Q: The target is a glutaredoxin domain-containing protein from Magnoliopsida, with this sequence: MADRLAKLSAEKAVVIFTMSQCSMSHTVASLFSDLGVCAAVHELDKDPWGRDMERELARRLGRSPPVPAVFIGGKLIGSTDRVMSLHLSGKLVPMLKGAGAMWL

The starting binder is an antibody Fv: VH: QVQLVQSGAEVKKPGASVKVSCKASGYTFTNYYMHWVRQAPGQGLEWIGYIFPKYGITYYNQKFKNRVTMTRDTSTSTAYMELSRLRSEDTAVYYCARQVPRPSEGDGEYIIWGQGTTLTVSS VL: DIQMTQSPSSLSASVGDRVTITCKASQSDYDDDDNDLNWYQQKPGKAPKLLIYAASYLQSGVPSRFSGSGSGTDFTLTISPVQAEDFATYYCQQNMDLPYTFGAGTKLELK

Predicted starting complex, target first:
């Protein structure tokens, strides 16, 4: 379980864990797409280990439900409000470049 | 020229609602955050929340969560803030402010403020 | 919520003085060197004007006599030398964690 979450969260420069009915995950993915980054999206409710991963993400974020949960460069960043805050403060793009997500 | 032009002063009774507008010009409205901030007479500044117009994503200061709604009309480049169940303590000047993500590429100032809208709530 | 304690609440200065205004955050959000703090100047009847963003970056068009420093929880705005047009109220604002919050303000008055 911990190994699966670690493996999936490092799969691409940006990884989003979500539920299939979470409309906010589409919005967050669209923000990354506008920045030229294609995020990997993992739907926890369609994964056999999804409940275990959801519980671990909730523990790490201190919230339930923990989705969307966003990883950049294998590091858990937070959810929508944290991503928007980083974007607003101009820290998101440098973080993406540091993770090798942006070629331009 | 970047400008934020707000609607005119309002006088309301307790329990009413107010909707303040902020019309943006001189930049791509959907690309930048719009904040709302208020200032009671003789007091400091208080952040109410933001809207990101492209997606309509909002975040409200918990103090106002049950009473504030922020919306926008992208076709008129106008942001709105509605405050309901008004109290005398809501008497203040209300500002919109546009913020760019880190301003390295010269779309003018990093944060541009509207002129403010005075709200008076009195019984 | 991060509360910003700004000091002093007021001070008097003469033209040519060096003044320092401080803001202290009640906590650091994710990193002790987080520097998401803005400084604003406000004159009566006017909207605030941005001076400094990200603790130390000078907004274009703002005179270099304004400078900012700090990270984590302790931040300062320095004006040196004070000019006649600098008598105003100054506010810090943290953007480190939601909800964003302002200091209570510092009124700089002519001595």
């Amino acid at each position: 379980m911990a190994d699966r979450l670690a493996k999936l969260s490092a799969e691409k420069a940006v990884v989003i864990f979500t539920m299939s009915q979470c409309s906010m995950s589409h919005t967050v993915a669209s923000l990354f797409s506008d920045l030229g980054v294609c995020a990997a999206v993992h739907e926890l409710d369609k994964d056999p280990w999804g409940r275990d991963m959801e519980r671990e993400l909730a523990r790490r974020l201190g919230r339930s439900p923990p989705v969307p949960a966003v990883f950049i460069g294998g590091k858990l960043i937070g959810s929508t409000d944290r991503v928007m805050s980083l974007h607003l403060s101009g820290k998101l793009v440098p973080m993406l470049k540091g993770a090798g997500a942006m070629w331009l | 020229q970047v400008q934020l032009v707000q609607s005119g002063a309002e006088v309301k009774k307790p329990g009413a609602s107010v909707k303040v507008s902020c019309k943006a010009s001189g930049y791509t409205f959907t690309n930048y955050y719009m904040h709302w901030v208020r200032q009671a007479p003789g007091q400091g500044l208080e952040w109410i929340g933001y809207i990101f117009p492209k997606y309509g994503i909002t975040y409200y200061n918990q103090k106002f969560k049950n009473r504030v709604t922020m919306t926008r009309d992208t076709s008129t480049s106008t942001a709105y803030m509605e405050l309901s169940r008004l109290r005398s303590e809501d008497t203040a000047v209300y500002y919109c402010a546009r913020q760019v993500p880190r301003p390295s590429e010269g779309d003018g100032e990093y944060i541009i403020w509207g002129q403010g809208t005075t709200l008076t709530v009195s019984s | 919520d991060i509360q910003m304690t700004q000091s002093p609440s007021s001070l008097s200065a003469s033209v040519g003085d060096r003044v320092t205004i401080t803001c202290k955050a009640s906590q650091s959000d994710y990193d002790d060197d987080d520097n998401d703090l803005n400084w604003y100047q406000q004159k009566p009847g006017k909207a605030p004007k941005l001076l400094i963003y990200a603790a130390s970056y000078l907004q274009s068009g703002v005179p270099s006599r304004f400078s900012g420093s700090g990270s984590g929880t302790d931040f300062t705005l320095t004006i040196s030398p004070v000019q006649a047009e600098d008598f105003a109220t100054y506010y810090c604002q943290q953007n480190m964690d939601l909800p964003y919050t302002f200091g209570a303000g510092t009124k700089l008055e002519l001595k």

How does it sit on the target?

A: All structures and binding outcomes here come from computation rather than experiment. Numbering is sequential along each chain, heavy (HC) or light (LC).

The Fv covers a largely helical surface. HC Tyr33 lies against target Met84, His87 and Leu88, while HC Tyr55 reaches target Thr27, Ser30 and Asp34. Salt bridges join HC Lys54 to target Asp34, and LC Asp34 and Asp36 to target Lys91. Each design is compared with the best so far, called the reference.

Q: Does glycine in place of HC Arg102 weaken the interaction?

A: No, the predicted interaction tightens, and this design becomes the reference. In CDR-H3, arginine only grazes target Leu88, Ser89 and Gly90, and glycine lightly touches His87, Leu88 and Gly90. Shedding a bulky side chain that contributes little may let the loop settle more comfortably.

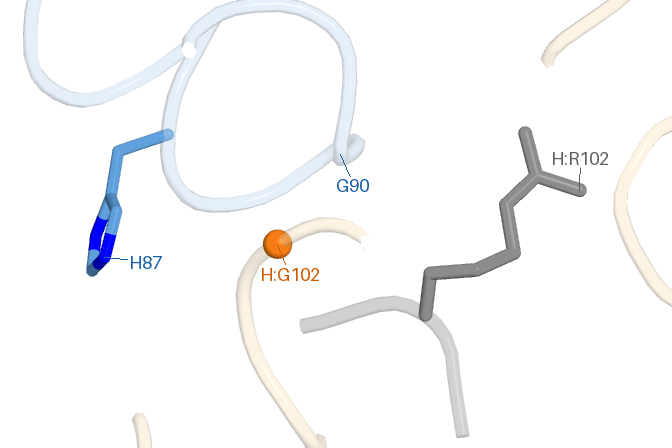
Glycine (orange) in place of HC Arg102 (gray), with target His87 and Gly90 (blue) and the old binder laid onto the new pose. Each close-up shows one of several predicted models, with close polar atoms joined by dashes; the discussion ignores those that don't recur across predictions.

Q: Is the design with glutamate in place of HC Gly108 going to bind worse?

A: No, about equally in the prediction, so the reference stays. Neither residue keeps up a contact with the target, which suggests that this part of CDR-H3 lies outside the interface.

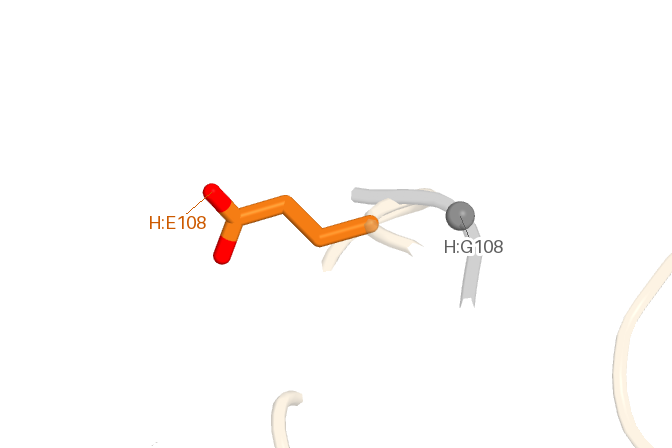
Glutamate in place of HC Gly108, with no target residue near enough to draw.

Q: Is methionine in place of HC Tyr33 likely to harm binding?

A: Yes, it is predicted to be very harmful. This CDR-H1 tyrosine packs against target Met84, His87 and Leu88, and hydrogen-bonds to His87 and the Met84 backbone. Methionine has neither the ring nor the hydroxyl, a plausible cause, but the design cannot be placed reliably, so its contacts are unknown.

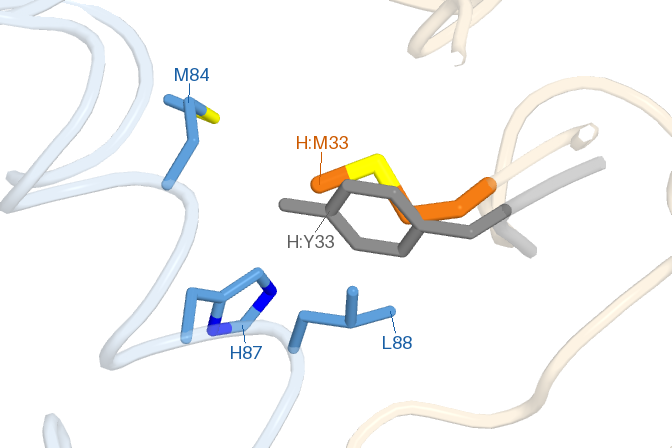
Methionine in place of HC Tyr33, with target Met84, His87 and Leu88.

Q: Do histidine in place of HC Tyr55, glutamine in place of HC Pro101 and glutamate in place of LC Asp34 weaken the interaction?

A: Yes, together they weaken the modelled interaction. Histidine in CDR-H2 keeps the packing against target Thr27, Ser30 and Leu31 and the hydrogen bond to target Asp34, but loses the bond to the Ser30 backbone. Glutamine in CDR-H3 touches target Leu88 as well as His87, while glutamate in CDR-L1 loses the salt bridge to target Lys91. Either loss could matter, but no single substitution can be blamed.

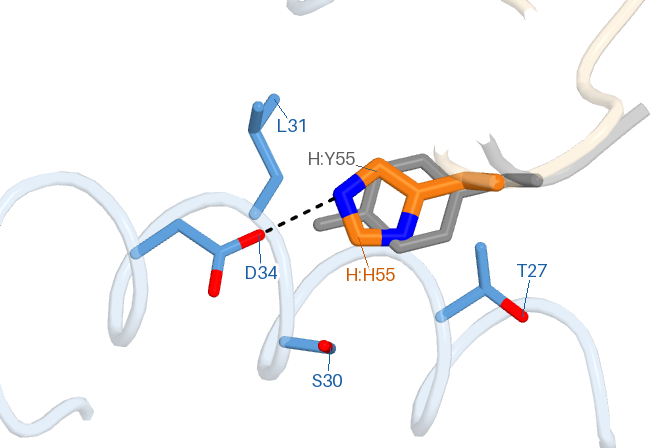
Histidine in place of HC Tyr55, with target Thr27, Ser30, Leu31 and Asp34.

Q: Is the design with serine in place of HC Tyr55 going to bind worse?

A: Yes, it is predicted to bind far worse, and no dependable pose emerges. Serine keeps a hydroxyl, but is probably too short to cover the target helix and reach Ser30 and Asp34 there as tyrosine does.

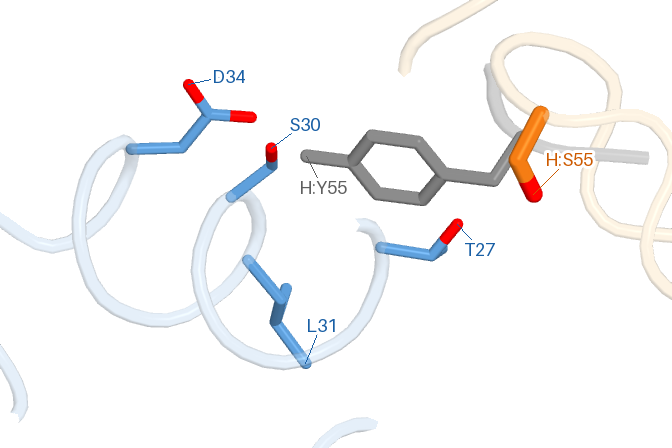
Serine in place of HC Tyr55, laid onto the reference pose, with target Thr27, Ser30, Leu31 and Asp34.

Q: Is glutamate in place of HC Tyr59 likely to be harmful?

A: Yes, the prediction points to harm. Both residues rest against target Asp81 from CDR-H2, but glutamate brings a negative charge beside another, so repulsion is a reasonable explanation. A new hydrogen bond from LC Tyr30 to target Arg82 does not make up the difference.

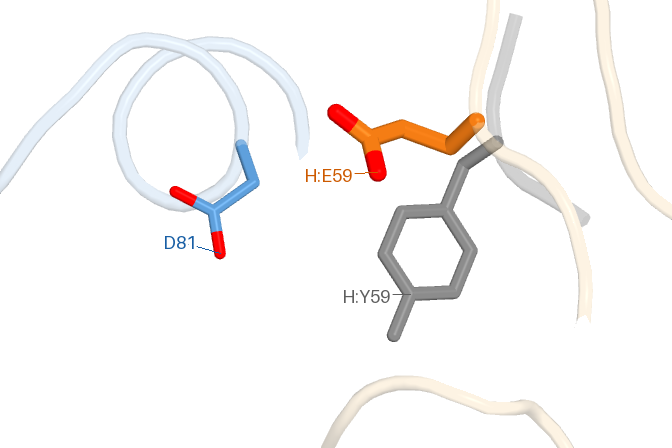
Glutamate in place of HC Tyr59, with target Asp81.

Q: Does serine in place of HC Tyr33 weaken the interaction?

A: Yes, it weakens the predicted interaction. Tyrosine's packing and hydrogen bonds give way to a faint touch on target Leu88. HC Phe52 gains packing on Leu88, but HC Gln99 and Pro101 lose their packing, and HC Tyr55 loses its bond to the target Ser30 backbone. The tyrosine thus seems to support the surrounding interface. The contacts do not explain why serine costs less than methionine.

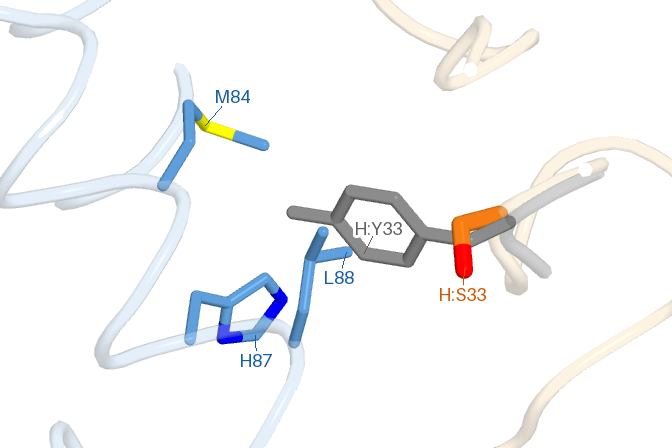
Serine in place of HC Tyr33, with target Met84, His87 and Leu88.

Q: With leucine in place of HC Ile57, arginine in place of HC Gly102 and tyrosine in place of HC Pro103, is the design going to bind worse?

A: Yes, far worse in the prediction. Leucine in CDR-H2 keeps target Met24 and Met84 but trades Thr27 for Thr80. In CDR-H3, tyrosine lies against target Gly90 and Val93, where proline only brushed Gly90, and arginine again skims Leu88, Ser89 and Gly90. Restoring arginine undoes an earlier gain, though its share of this decline is unclear.

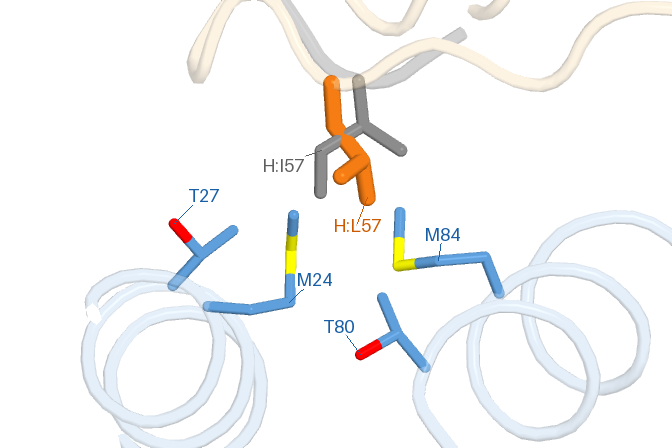
Leucine in place of HC Ile57, with target Met24, Thr27, Thr80 and Met84.

Q: Is isoleucine in place of LC Asn95 likely to harm binding?

A: No, it is predicted to help, and it joins HC Gly102 in the reference. The CDR-L3 asparagine has no lasting target contact, whereas isoleucine just reaches target Leu88 and Ser89. A nonpolar neighbour may suit Leu88, although such light contact is only a partial explanation.

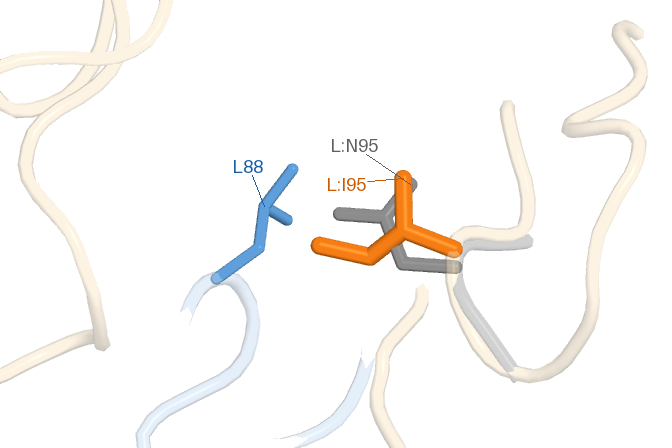
Isoleucine in place of LC Asn95, with target Leu88.

Q: Does lysine in place of HC Tyr110 weaken the interaction?

A: Yes, the computed interaction weakens. Tyrosine in CDR-H3 grazes target Leu88, and lysine loses that touch. Meanwhile HC Gly102 gains a backbone hydrogen bond with target His87, and HC Pro103 settles against Gly90, so the contacts alone do not explain the decline. The ring may help support the loop.

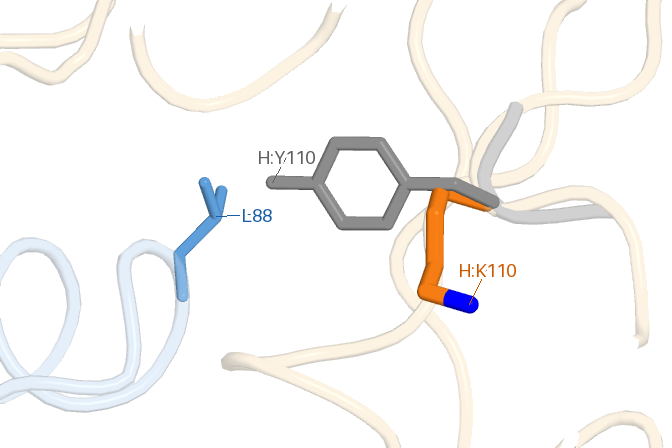
Lysine in place of HC Tyr110, with target Leu88.

Q: With threonine in place of HC Pro53, leucine in place of HC Tyr55 and threonine in place of LC Ile95, is binding going to be worse?

A: Yes, it is expected to be worse. HC position 53 makes no steady contact either way. Leucine still meets target Ser30 and Leu31, but loses Thr27 and tyrosine's hydrogen bonds. LC Thr95 gives up the light contact with target Leu88 and Ser89. Elsewhere, HC Lys54 gains packing on target Asp34, and LC Tyr100 loses its bond to Ser85. The substitutions' effects cannot be separated.

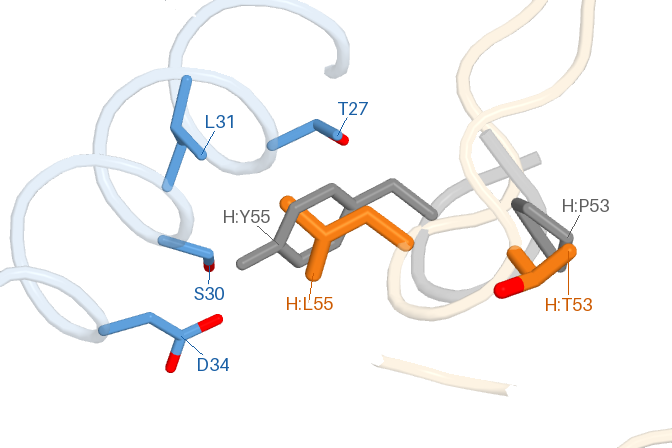
Leucine in place of HC Tyr55 and threonine in place of HC Pro53, with target Thr27, Ser30, Leu31 and Asp34.

Q: Is asparagine in place of HC Pro101 likely to be harmful?

A: Yes, harmful according to the prediction. Proline rests against target His87, while asparagine hydrogen-bonds to that residue's backbone instead. The bond apparently does not repay the loss of proline's packing and rigidity.

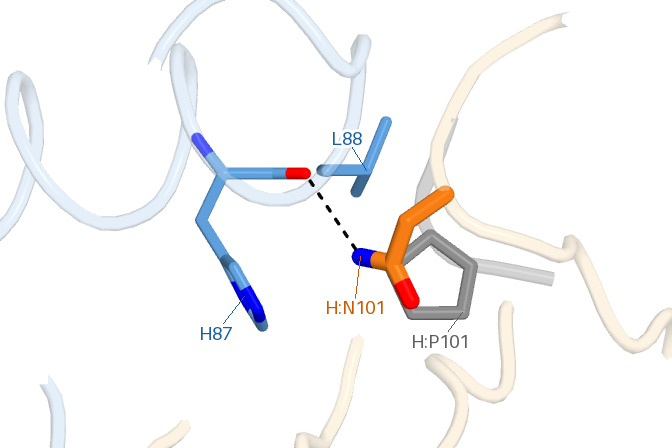
Asparagine in place of HC Pro101, with target His87 and Leu88.

Q: Does asparagine in place of HC Gly102 weaken the interaction?

A: Yes, it weakens the modelled interaction. In the current reference, glycine shares a backbone-to-backbone hydrogen bond with target Leu88. Asparagine loses it and merely brushes Gly90. HC Pro101 gains a backbone bond with Gly90, while HC Tyr55 loses its bond to target Ser30. Adding a side chain seems to shift the loop.

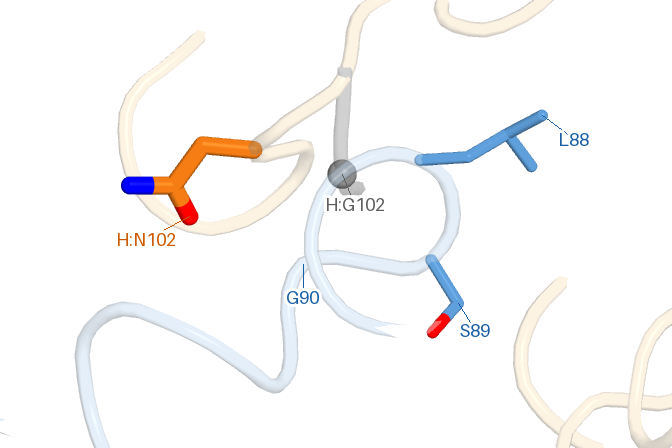
Asparagine in place of HC Gly102, with target Leu88, Ser89 and Gly90.

Q: Is the design with tyrosine in place of HC Lys54, leucine in place of HC Tyr33 and histidine in place of HC Pro103 going to bind worse?

A: Yes, predicted binding is far worse. The substitutions remove the lysine that pairs with target Asp34, the tyrosine that bonds to Met84 and His87, and a proline that skims Ser89 and Gly90. The new pose is too uncertain to read. Losing HC Tyr33 probably contributes, given the single substitutions there.

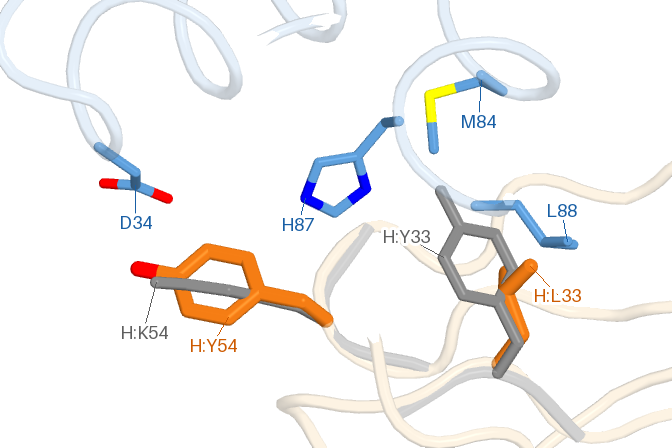
Leucine in place of HC Tyr33 and tyrosine in place of HC Lys54, laid onto the reference pose, with target Asp34, Met84, His87 and Leu88.

Q: Is threonine in place of HC Tyr59 likely to harm binding?

A: No, it is predicted to be about neutral, and the reference stays. Packing against target Asp81 becomes a hydrogen bond to it, while LC Tyr100 loses its bond to target Ser85. The ring appears dispensable here, which supports charge as the trouble with glutamate.

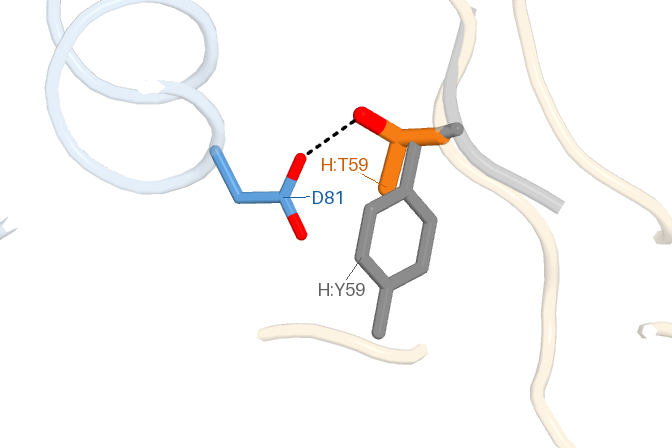
Threonine in place of HC Tyr59, with target Asp81.

Q: Does phenylalanine in place of HC Gly102 weaken the interaction?

A: Yes, the predicted interaction weakens. The ring lies against target Leu35, His87 and Val93, and HC Pro101 gains a backbone bond with Gly90, but glycine's bond to Leu88 disappears. As with asparagine, the backbone fit that glycine allows seems worth more than what replaces it.

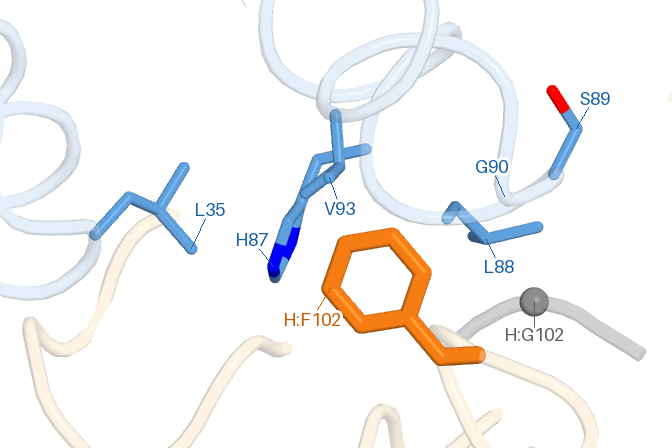
Phenylalanine in place of HC Gly102, with target Leu35, His87, Leu88, Ser89, Gly90 and Val93.

Q: With tyrosine in place of HC Phe52, proline in place of HC Val100 and valine in place of LC Leu98, is binding going to be worse?

A: No, better in the prediction, and all three enter the reference. Each keeps its predecessor's contacts: tyrosine in CDR-H2 lies against target Met84 and His87, proline in CDR-H3 grazes Leu88, and valine in CDR-L3 grazes Asp81 and Ser85. Nearby, the LC Met96 backbone gains a hydrogen bond to target Arg82, though LC Asp97 approaches the like-charged target Asp81. Subtle loop adjustments may be responsible, but no one substitution can take the credit.

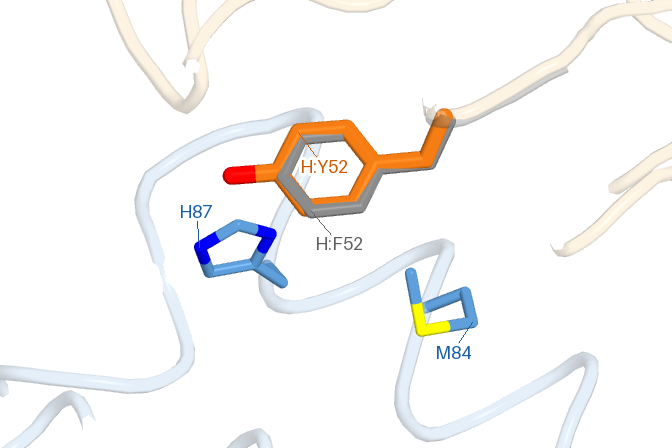
Tyrosine in place of HC Phe52, with target Met84 and His87.

Q: Are tryptophan in place of HC Gln99, glutamine in place of HC Gly102 and glutamine in place of LC Asp36 likely to be harmful?

A: Yes, together they are predicted to be very harmful. Tryptophan in CDR-H3 keeps the packing on target Leu88, but HC Gln102 exchanges the backbone bond there for contact with Gly90. LC Gln36 in CDR-L1 meets target Ser89 and loses the salt bridge to Lys91, which LC Asp29 takes over. HC Tyr50 loses its packing on Leu88, LC Met96 loses its bond to Arg82, and LC Asp97 moves away from Asp81. Replacing glycine is a plausible contributor, though it is not isolated here.

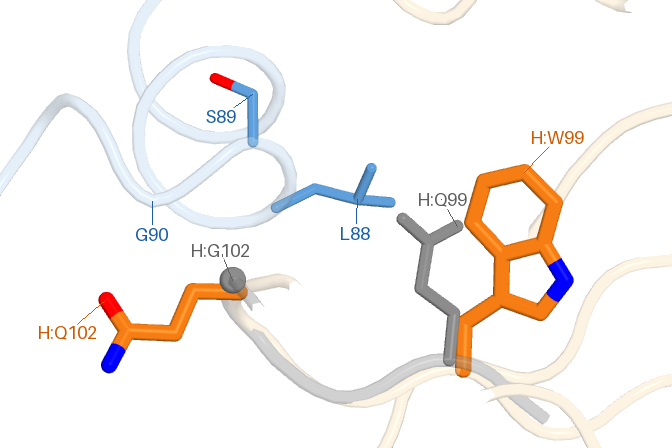
Glutamine in place of HC Gly102 and tryptophan in place of HC Gln99, with target Leu88, Ser89 and Gly90.

Q: Which design ranks highest overall?

A: The one carrying HC Tyr52, Pro100 and Gly102 with LC Ile95 and Val98: VH: QVQLVQSGAEVKKPGASVKVSCKASGYTFTNYYMHWVRQAPGQGLEWIGYIYPKYGITYYNQKFKNRVTMTRDTSTSTAYMELSRLRSEDTAVYYCARQPPGPSEGDGEYIIWGQGTTLTVSS VL: DIQMTQSPSSLSASVGDRVTITCKASQSDYDDDDNDLNWYQQKPGKAPKLLIYAASYLQSGVPSRFSGSGSGTDFTLTISPVQAEDFATYYCQQIMDVPYTFGAGTKLELK

It is predicted to bind far better than the starting design, and its interface is modelled with confidence.

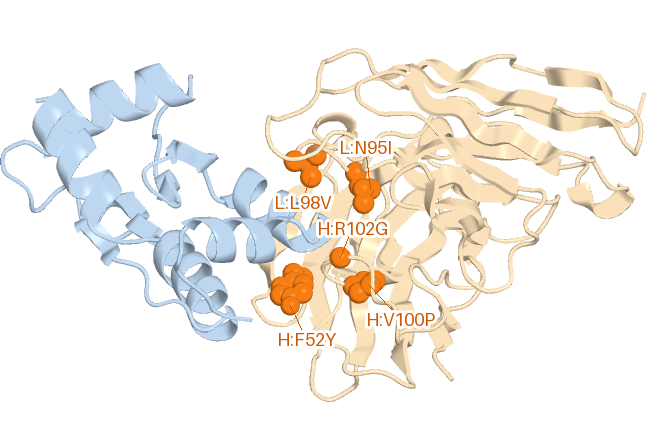
The whole final complex, with the target pale blue, the binder pale orange and side chains that differ from the start as orange spheres.

Q: What does this target want from a binder?

A: The predictions favor tyrosines that both pack and hydrogen-bond: HC Tyr33 against target Met84, His87 and Leu88, and HC Tyr55 against target Thr27, Ser30, Leu31 and Asp34. In CDR-H3 they favor Pro101 against target His87, Gly102 for a close backbone approach to target Leu88, and tyrosine over lysine at position 110. Nonpolar LC Ile95 also suits the neighbourhood of Leu88.

The best design keeps salt bridges from HC Lys54 to target Asp34 and LC Asp36 to target Lys91, and adds one from LC Asp31 to target Lys75, though none is tested alone. HC Tyr52, HC Pro100 and LC Val98 are supported only as a set.

The predictions disfavor replacing HC Tyr33 or Tyr55, adding a side chain at HC position 102, or putting an acid at HC position 59, where uncharged tyrosine and threonine serve about equally beside target Asp81.